Researcher: The target is an endonuclease from Euryarchaeota, possibly just one domain of it: MKLTGLSNFVILKGEKLSKNRKICDHVIFIGNDRTIIVIVEFKSRNARPSEIEKKFTNCSTAALDILEKCDSPQYEFYHIVIVRNWRPHEYRKIVNMSLAIRGKRYPIIPLAKEVSLSDVLSRFQY

The starting nanobody, numbered sequentially along its chain, is: QVQLVESGGGLVQAGGSLRLSCAASGLTVSIFNMGWFRQAPGKEREFVAAITRDGRTDYADSVKGRFTISRDNSKNTQYLQMNSLKPEDTAVYYCAANPFLRVRSERYYEYWGQGTQVTVSS

Backbone model:
């Protein structure tokens, strides 16, 4: 899938990266001065914080295993969870969470309205 | 619920200084890109300054050298030190939080404060 304004990206379904049942929906690799790795999870309702943490950790680890095979050591993660109807307590927990990946901490980014994958990509266009 | 609350605005004479504060609750300042925008009457809101989650700073040309953005992670607060103020700096100043890559575009800021008025008299 190719989006207007971005021409150097790859979208993979999380299941293509790992056989782990606790894996994210999509991983997007965007080529730049450093590799931008966008981890995306879509939920229709319940967004349990512990489940999201596990999925994002597993997906991030799988994405780094891919980069290890490529000569591209510089990267930056973005972890996005999109929920159609947020439960307020889950939203509050997610907004305050962060993930530790290889010694660096990253926020988990909740989106409060229905957002498509192309909408996510537009956040990274120049 | 996420709340960003600006304080420190007010009336100051040209050449003076003010420090704006933005206290955050419901999000952790240190893992977001934090920014300041301003809007003068009858004008579009414009970028003023940002500090990225890894500590890099970016400034609009009109304020570079006069304004300094910083944050205090222990207080979950960011600051905008405004020196050598000019009447042109008169505006409502907004604190905002951006989890995404681009820090200059207001459309990527997901969380916003109510704004605080800064008035610089000649």
């Amino acid at each position: 899938m190719k989006l207007t304004g971005l021409s150097n990206f790859v979208i993979l379904k999380g299941e293509k990266l790992s056989k782990n049942r606790k894996i994210c929906d999509h991983v997007i690799f965007i080529g730049n001065d450093r590799t931008i790795i966008v981890i995306v999870e879509f939920k229709s309702r319940n967004a349990r914080p512990s489940e999201i943490e596990k999925k994002f950790t597993n997906c991030s680890t799988a994405a780094l295993d891919i980069l290890e095979k490529c000569d591209s050591p510089q990267y930056e993660f973005y972890h996005i969870v999109i929920v159609r109807n947020w439960r307020p307590h889950e939203y509050r927990k997610i907004v305050n969470m962060s993930l530790a990946i290889r010694g660096k901490r990253y926020p988990i980014i909740p989106l409060a309205k229905e957002v498509s994958l192309s909408d996510v990509l537009s956040r990274f266009q120049y | 619920q996420v709340q960003l609350v600006e304080s420190g605005g007010g009336l100051v004479q040209a050449g003076g200084s003010l420090r704006l504060s933005c206290a955050a609750s419901g999000l952790t300042v240190s893992i977001f890109n934090m920014g300041w925008f301003r809007q003068a009457p009858g004008k579009e809101r414009e970028f003023v300054a940002a500090i990225t989650r890894d500590g890099r700073t970016d400034y609009a040309d009109s304020v570079k050298g006069r304004f300094t953005i910083s944050r205090d992670n222990s207080k979950n607060t960011q600051y905008l030190q405004m020196n050598s103020l000019k009447p042109e700096d008169t505006a409502v100043y907004y604190c905002a939080a951006n989890p995404f890559l681009r820090v200059r575009s207001e459309r990527y800021y997901e969380y916003w404060g109510q704004g605080t008025q800064v008035t610089v008299s000649s």

Modeller: All structures and outcomes here are computed predictions, and no binding has been measured.

Researcher: The first design swaps nanobody Arg102 to Leu and Tyr111 to Arg, both in CDR3. Arg102 hydrogen-bonds to the backbone of target Gln125 and lies against Tyr126, while Tyr111 hydrogen-bonds to target Tyr91. Is this a stronger binder?

Modeller: No, it is predicted to bind about as well. Its placement is uncertain, so I can't say what replaces those bonds. We keep the starting design.

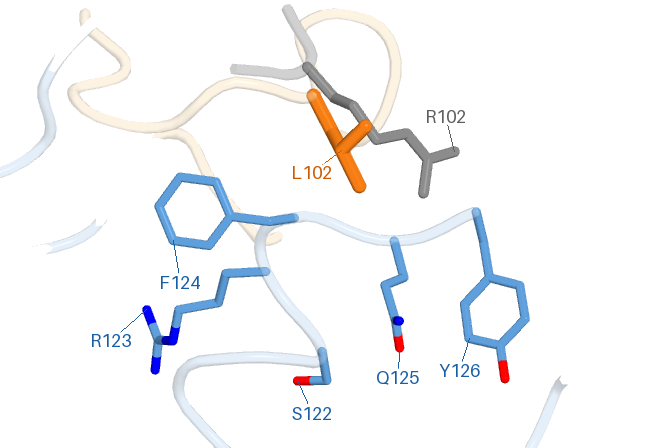
Arg102 to Leu near target Gln125 and Tyr126, with the old side chain gray, the new one orange and target residues blue. Each close-up shows one of several predicted models, with close polar atoms joined by dashes; the text goes by what most predictions agree on, which may be fewer bonds.

Researcher: Take Ile31 to Phe in CDR1 and Arg53 to Lys in CDR2. Both touch target Pro107, and Arg53 also forms a salt bridge with target Glu76 and bonds to the Phe77 backbone. Should I worry about binding?

Modeller: No, predicted binding improves, and this becomes the working design. Phe31 covers target Ser98 and Pro107, while Lys53 only grazes Glu76 and Tyr78. The nanobody's Phe32 leaves Pro107. The broader ring at 31 may suit that strand surface, but the swaps share the credit.

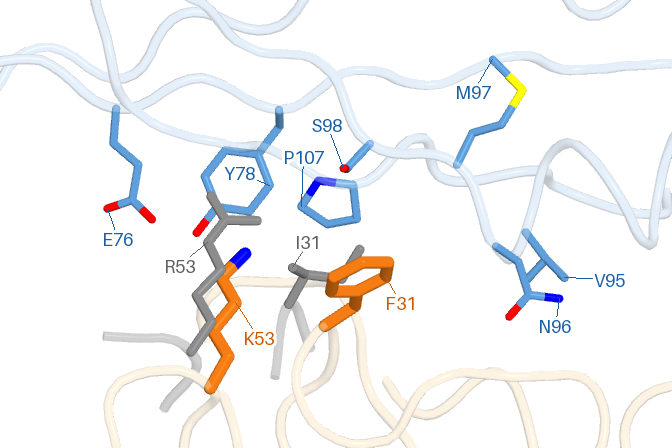
Ile31 to Phe and Arg53 to Lys near target Glu76, Tyr78, Ser98 and Pro107.

Researcher: In CDR3, Phe100 touches target Ile109, Arg123 and Phe124, Leu101 touches Phe124, and Tyr108 meets Arg123 and bonds to the Ser122 backbone. Do Phe100 to Leu, Leu101 to Thr and Tyr108 to Phe disrupt association?

Modeller: Yes, severely in the prediction, with no reliable placement. Shrinking the hydrophobic side chains and removing a hydroxyl probably undermines the loop's grip.

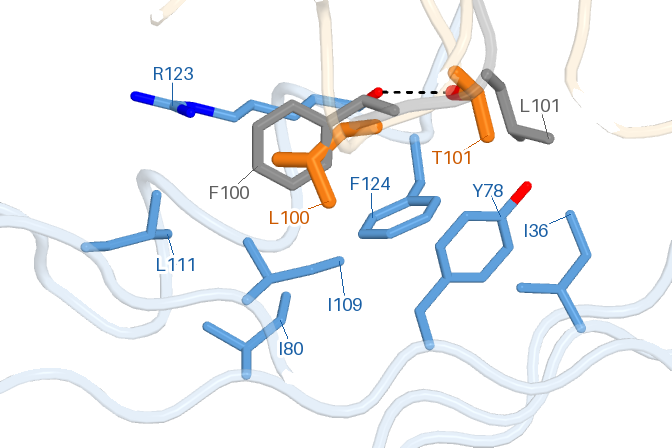
Phe100 to Leu and Leu101 to Thr near target Ile109, Arg123 and Phe124.

Researcher: Leu27 in CDR1 just brushes target Asn96. Does Leu27 to Phe make a stronger binder?

Modeller: Yes, it is predicted to, and we carry it forward. Phe27 only skims target Val95 and Asn96, but Phe31 gains target Arg105, while Leu101 leaves Phe124. The ring may help by adjusting how CDR1 sits.

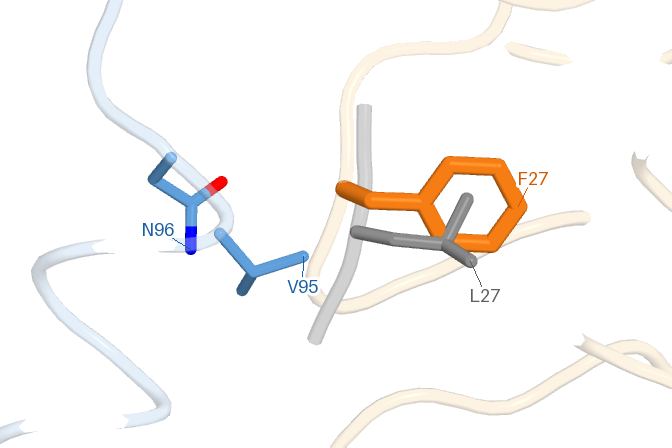
Leu27 to Phe near target Val95 and Asn96.

Researcher: What about Gly26 to Tyr, Lys53 to Pro and Arg102 to Leu? Gly26's backbone bonds to target Asn96, Lys53 now pairs with Glu76, and Arg102 holds Gln125 and Tyr126. Might that wreck binding?

Modeller: Yes, predicted binding is far worse, and the pose is unreliable. Leu102 appeared earlier without an overall loss, so I suspect the other swaps. Glycine may allow a backbone shape that tyrosine resists, and proline cannot form a salt bridge.

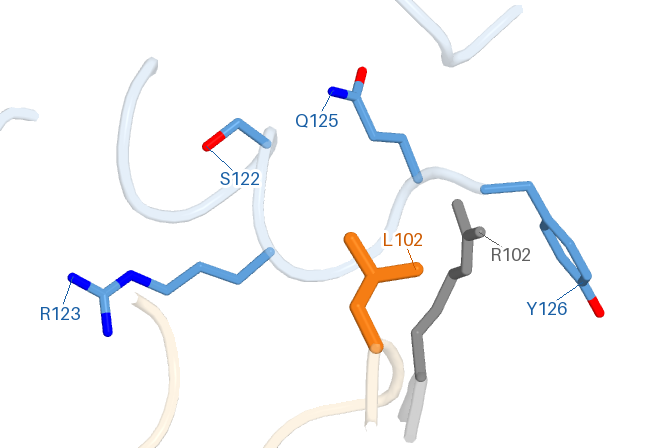
Arg102 to Leu near target Gln125 and Tyr126.

Researcher: Thr52 in CDR2 has no lasting contact, and Leu101 now rests against target Tyr126. Do Thr52 to Ser and Leu101 to Ile disrupt association?

Modeller: No, modelled association is about the same, so the working design stays. Ser52 remains uninvolved, Ile101 meets target Tyr78 and Phe124, and Tyr111 gains target Val95. Ile101 seems to exchange one aromatic surface for another.

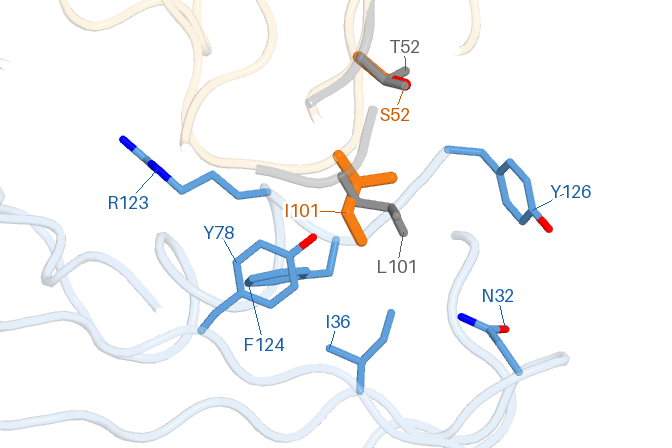
Leu101 to Ile and Thr52 to Ser, with target Tyr78, Phe124 and Tyr126.

Researcher: Lys53 pairs with target Glu76, and Ser105 in CDR3 has no steady partner. Is a design with Lys53 to Arg and Ser105 to Asn stronger?

Modeller: No, it is predicted to be weaker. Arg53 keeps the salt bridge and Asn105 finds no partner, but Phe31 loses target Arg105. Bulkier arginine may shift the neighbouring loop, though Asn105 could also be responsible.

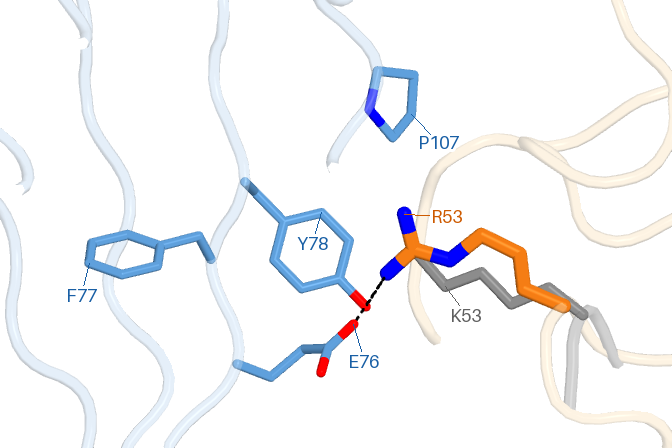
Lys53 to Arg near target Glu76 and Tyr78.

Researcher: Consider Arg107 to Glu and Tyr111 to Val in CDR3. Arg107 has no steady contact, and Tyr111 bonds to target Tyr91. Should I be worried?

Modeller: Yes, binding is expected to fall sharply. Glu107 hardly reaches target Arg123, and Val111 has no stable contact. Leu101 regains target Phe124, but nanobody Val2 loses Val95 and Phe31 loses Arg105. Valine is probably too short to reach the helix bearing Tyr91, and the charge reversal may add to the cost.

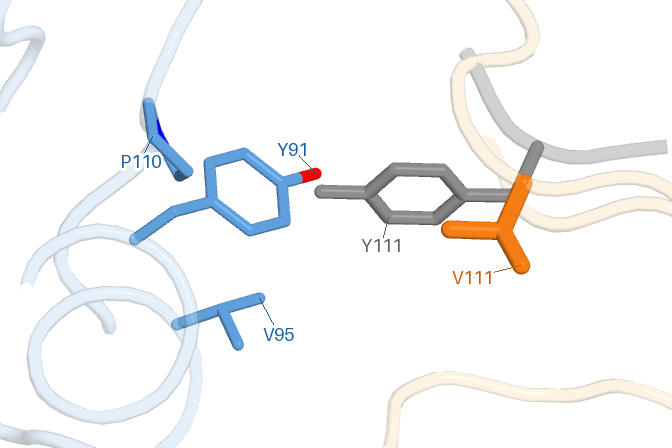
Tyr111 to Val near target Tyr91 and Val95.

Researcher: With Leu101 against target Tyr126 and Tyr111 bonded to Tyr91, do Leu101 to His and Tyr111 to Met disrupt association?

Modeller: Yes, modelled association weakens. His101 touches target Phe124 and Tyr126, and Met111 touches Val95 without the Tyr91 bond. Arg102 lets go of target Gln125 and Tyr126, and nanobody Arg107 approaches the like-charged target Arg123. Lost bonds and repulsion may outweigh the new packing.

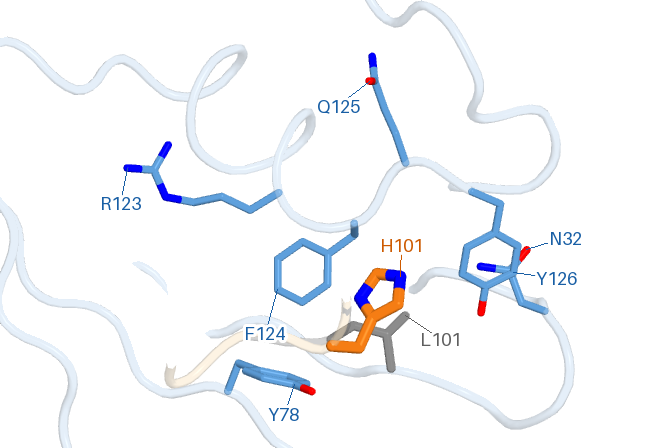
Leu101 to His near target Phe124 and Tyr126.

Researcher: Gly26 bonds to target Asn96, Pro99 in CDR3 touches Ile109, and Tyr108 holds Ser122 and Arg123. Do Gly26 to Glu, Pro99 to Ala and Tyr108 to Arg strengthen binding?

Modeller: No, predicted binding is much weaker, with no dependable pose. Replacing glycine and proline could reshape both loops, and Arg108 would bring positive charge near target Arg123. I can't separate those effects.

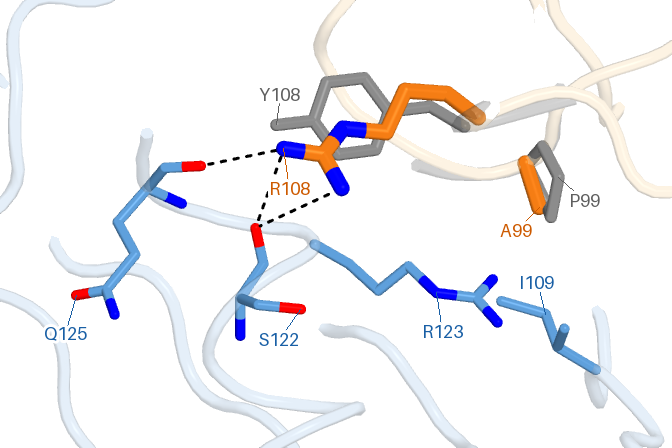
Tyr108 to Arg and Pro99 to Ala near target Ile109, Ser122 and Arg123.

Researcher: Phe27 skims target Val95 and Asn96, and Tyr111 bonds to Tyr91. Could Phe27 to Leu with Tyr111 to Gly ruin binding?

Modeller: Yes, the predicted loss is large and the placement uncertain. This undoes the helpful Phe27 swap and removes another ring facing the same target helix, probably leaving it poorly covered.

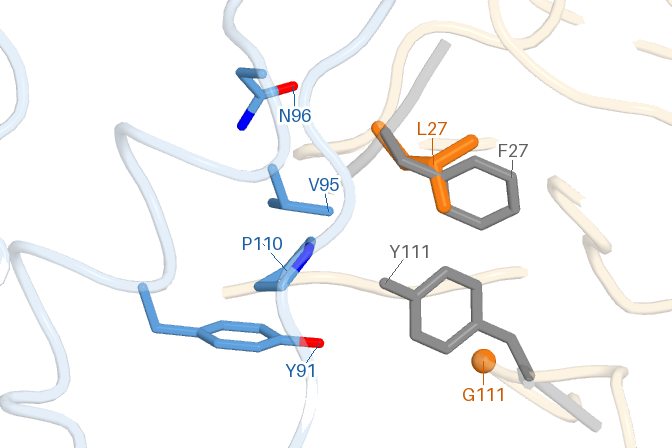
Tyr111 to Gly and Phe27 to Leu near target Tyr91, Val95 and Asn96.

Researcher: Leu101 lies against target Tyr126. Glu110 in CDR3 touches target Leu111 and forms a salt bridge with Arg123. Do Leu101 to Ile and Glu110 to Asp disrupt association?

Modeller: No, association is predicted to improve, giving a new working design. Ile101 meets target Tyr78 and Phe124, and Asp110 keeps the salt bridge. Lys53 gains a bond to target Tyr78, while Tyr108 loses Ser122 and Arg123. Ile101 brought no gain alongside Ser52, so the shorter acid, or the combination, may be what helps.

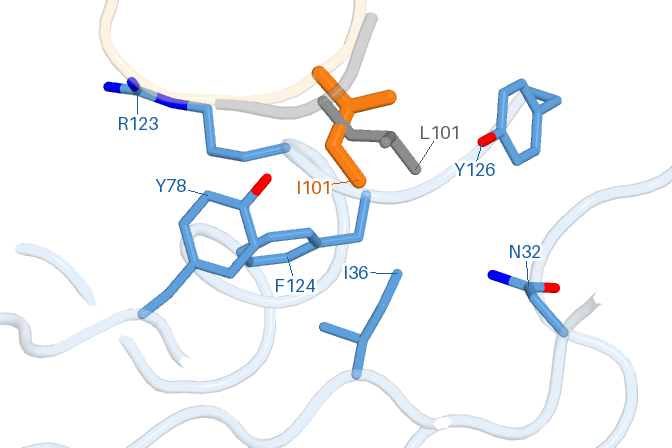
Leu101 to Ile near target Tyr78, Phe124 and Tyr126.

Researcher: Val29 in CDR1 makes no steady target contact. Does Val29 to Ile give a stronger binder?

Modeller: Yes, in the prediction, and we keep it. Ile29 has no steady contact either, yet Ile101 gains target Ile36, Arg102 bonds to Tyr126, and Arg107 bonds to the Gln125 backbone. Val2 loses target Val95, and Lys53 loses its Tyr78 bond. The effect looks indirect, perhaps through better packing within the nanobody.

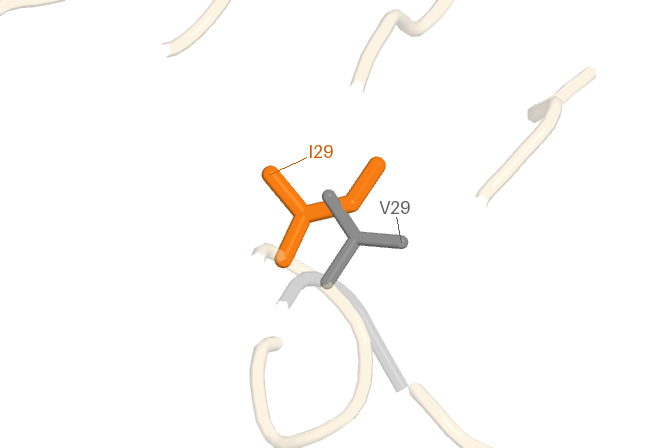
Val29 to Ile, with no target residue close enough to be drawn.

Researcher: Phe27 now rests on target Val95, while Tyr108 touches Arg123 and bonds to the Gln125 backbone. Are Phe27 to Arg and Tyr108 to Phe cause for worry?

Modeller: Yes, predicted binding worsens greatly. Arg27 touches target Val95 and bonds to its backbone, but Phe108 only grazes Ser122 and Arg123. Despite new bonds from Lys53 and Arg102, Gly26 loses target Asn96 and Phe31 loses Ser98. A displaced CDR1 and the missing hydroxyl could both contribute.

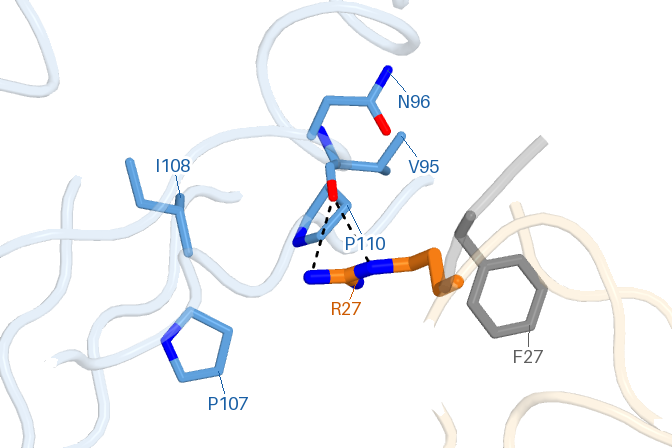
Phe27 to Arg near target Val95 and Asn96.

Researcher: Val103 in CDR3 has no steady contact, and Asp110 pairs with target Arg123. Do Val103 to Thr and Asp110 to Gln disrupt association?

Modeller: Yes, heavily in the model. Thr103 finds no partner, and Gln110 trades the salt bridge for a bond to the backbone of target Pro110. Tyr108 gains target Ser122, Ile101 exchanges Ile36 for Tyr126, and Arg102 loses its Tyr126 bond. The loop seems to shift, but either swap could be the cause.

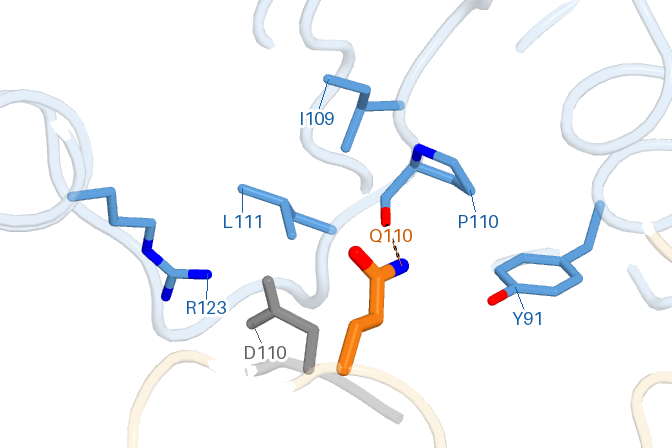
Asp110 to Gln near target Pro110 and Arg123.

Researcher: Thr28 in CDR1 brushes target Asn96, and Pro99 touches Ile109. Is a design with Thr28 to Asn and Pro99 to Phe stronger?

Modeller: No, it is predicted to be far weaker. Asn28 still only brushes Asn96, and Phe99 reaches target Ile109 and Pro110. Other contacts form, but Ile101 loses target Tyr78 and Arg102 its Tyr126 bond. Proline's rigidity may matter more than extra surface, which would also fit the design with Ala99.

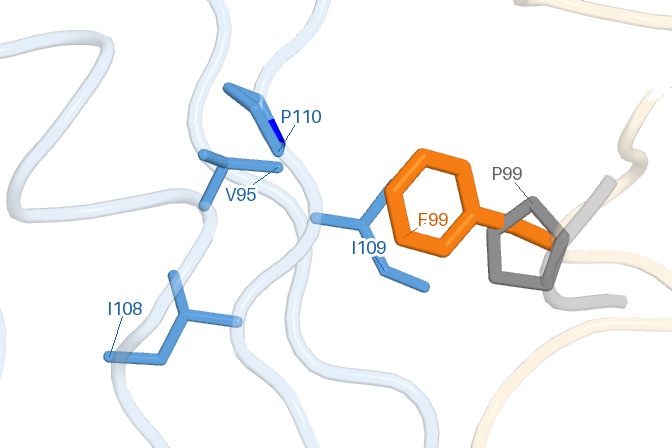
Pro99 to Phe near target Ile109 and Pro110.

Researcher: Take Phe32 to Tyr, Arg102 to Tyr and Asp110 to Gln. Phe32 in CDR1 has no steady contact, Arg102 touches and bonds to target Tyr126, and Asp110 pairs with Arg123. Should I fear for binding?

Modeller: No, predicted binding improves, and all three swaps are kept. Tyr32 grazes target Val95. Tyr102 bonds to target Asn32 and lies against Phe124, Gln125 and Tyr126, while Gln110 again bonds to the Pro110 backbone. Val2 loses target Tyr91, and Arg107 loses a bond to the Tyr126 backbone. Tyr102's broad fit is a plausible reason, though not isolated. The salt bridge appears dispensable in this setting.

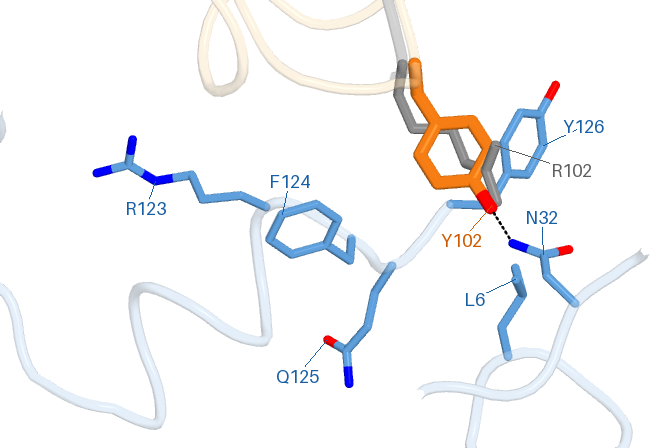
Arg102 to Tyr near target Asn32, Phe124, Gln125 and Tyr126.

Researcher: Which design is best overall?

Modeller: That last one, with a confidently modelled interface and far better predicted binding than the start: QVQLVESGGGLVQAGGSLRLSCAASGFTISFYNMGWFRQAPGKEREFVAAITKDGRTDYADSVKGRFTISRDNSKNTQYLQMNSLKPEDTAVYYCAANPFIYVRSERYYQYWGQGTQVTVSS

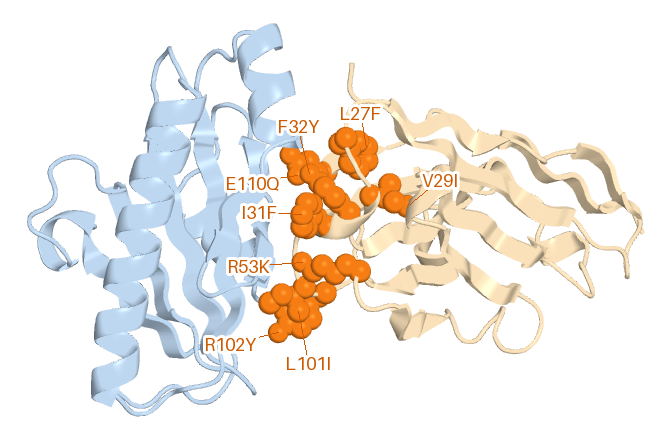
The final complex, with the target pale blue, the nanobody pale orange and side chains that differ from the start as orange spheres.

Researcher: So what does this target want from a binder?

Modeller: The predictions favor a hydrophobic, aromatic CDR3 against the target's C-terminal end and nearby strands. That means Pro99 and Phe100 on target Ile109, with Phe100 also covering Arg123 and Phe124, and Ile101 among Ile36, Tyr78 and Phe124. Tyrosines combine packing with hydrogen bonds: Tyr102 bonds to target Asn32, Tyr108 to the Gln125 backbone and Tyr111 to Tyr91. Arg107 and Gln110 add bonds to the target backbone.

In CDR1, they favor Gly26 bonding to target Asn96 and an aromatic ring at 31 across Ser98, Arg105 and Pro107. Phe27 and Ile29 each help, apparently indirectly.

They disfavor designs that replace Gly26, Pro99 or Tyr108, shrink the side chains at 100 and 101, or put a small residue at 111. Those warnings all come from combined swaps, so each is less certain on its own.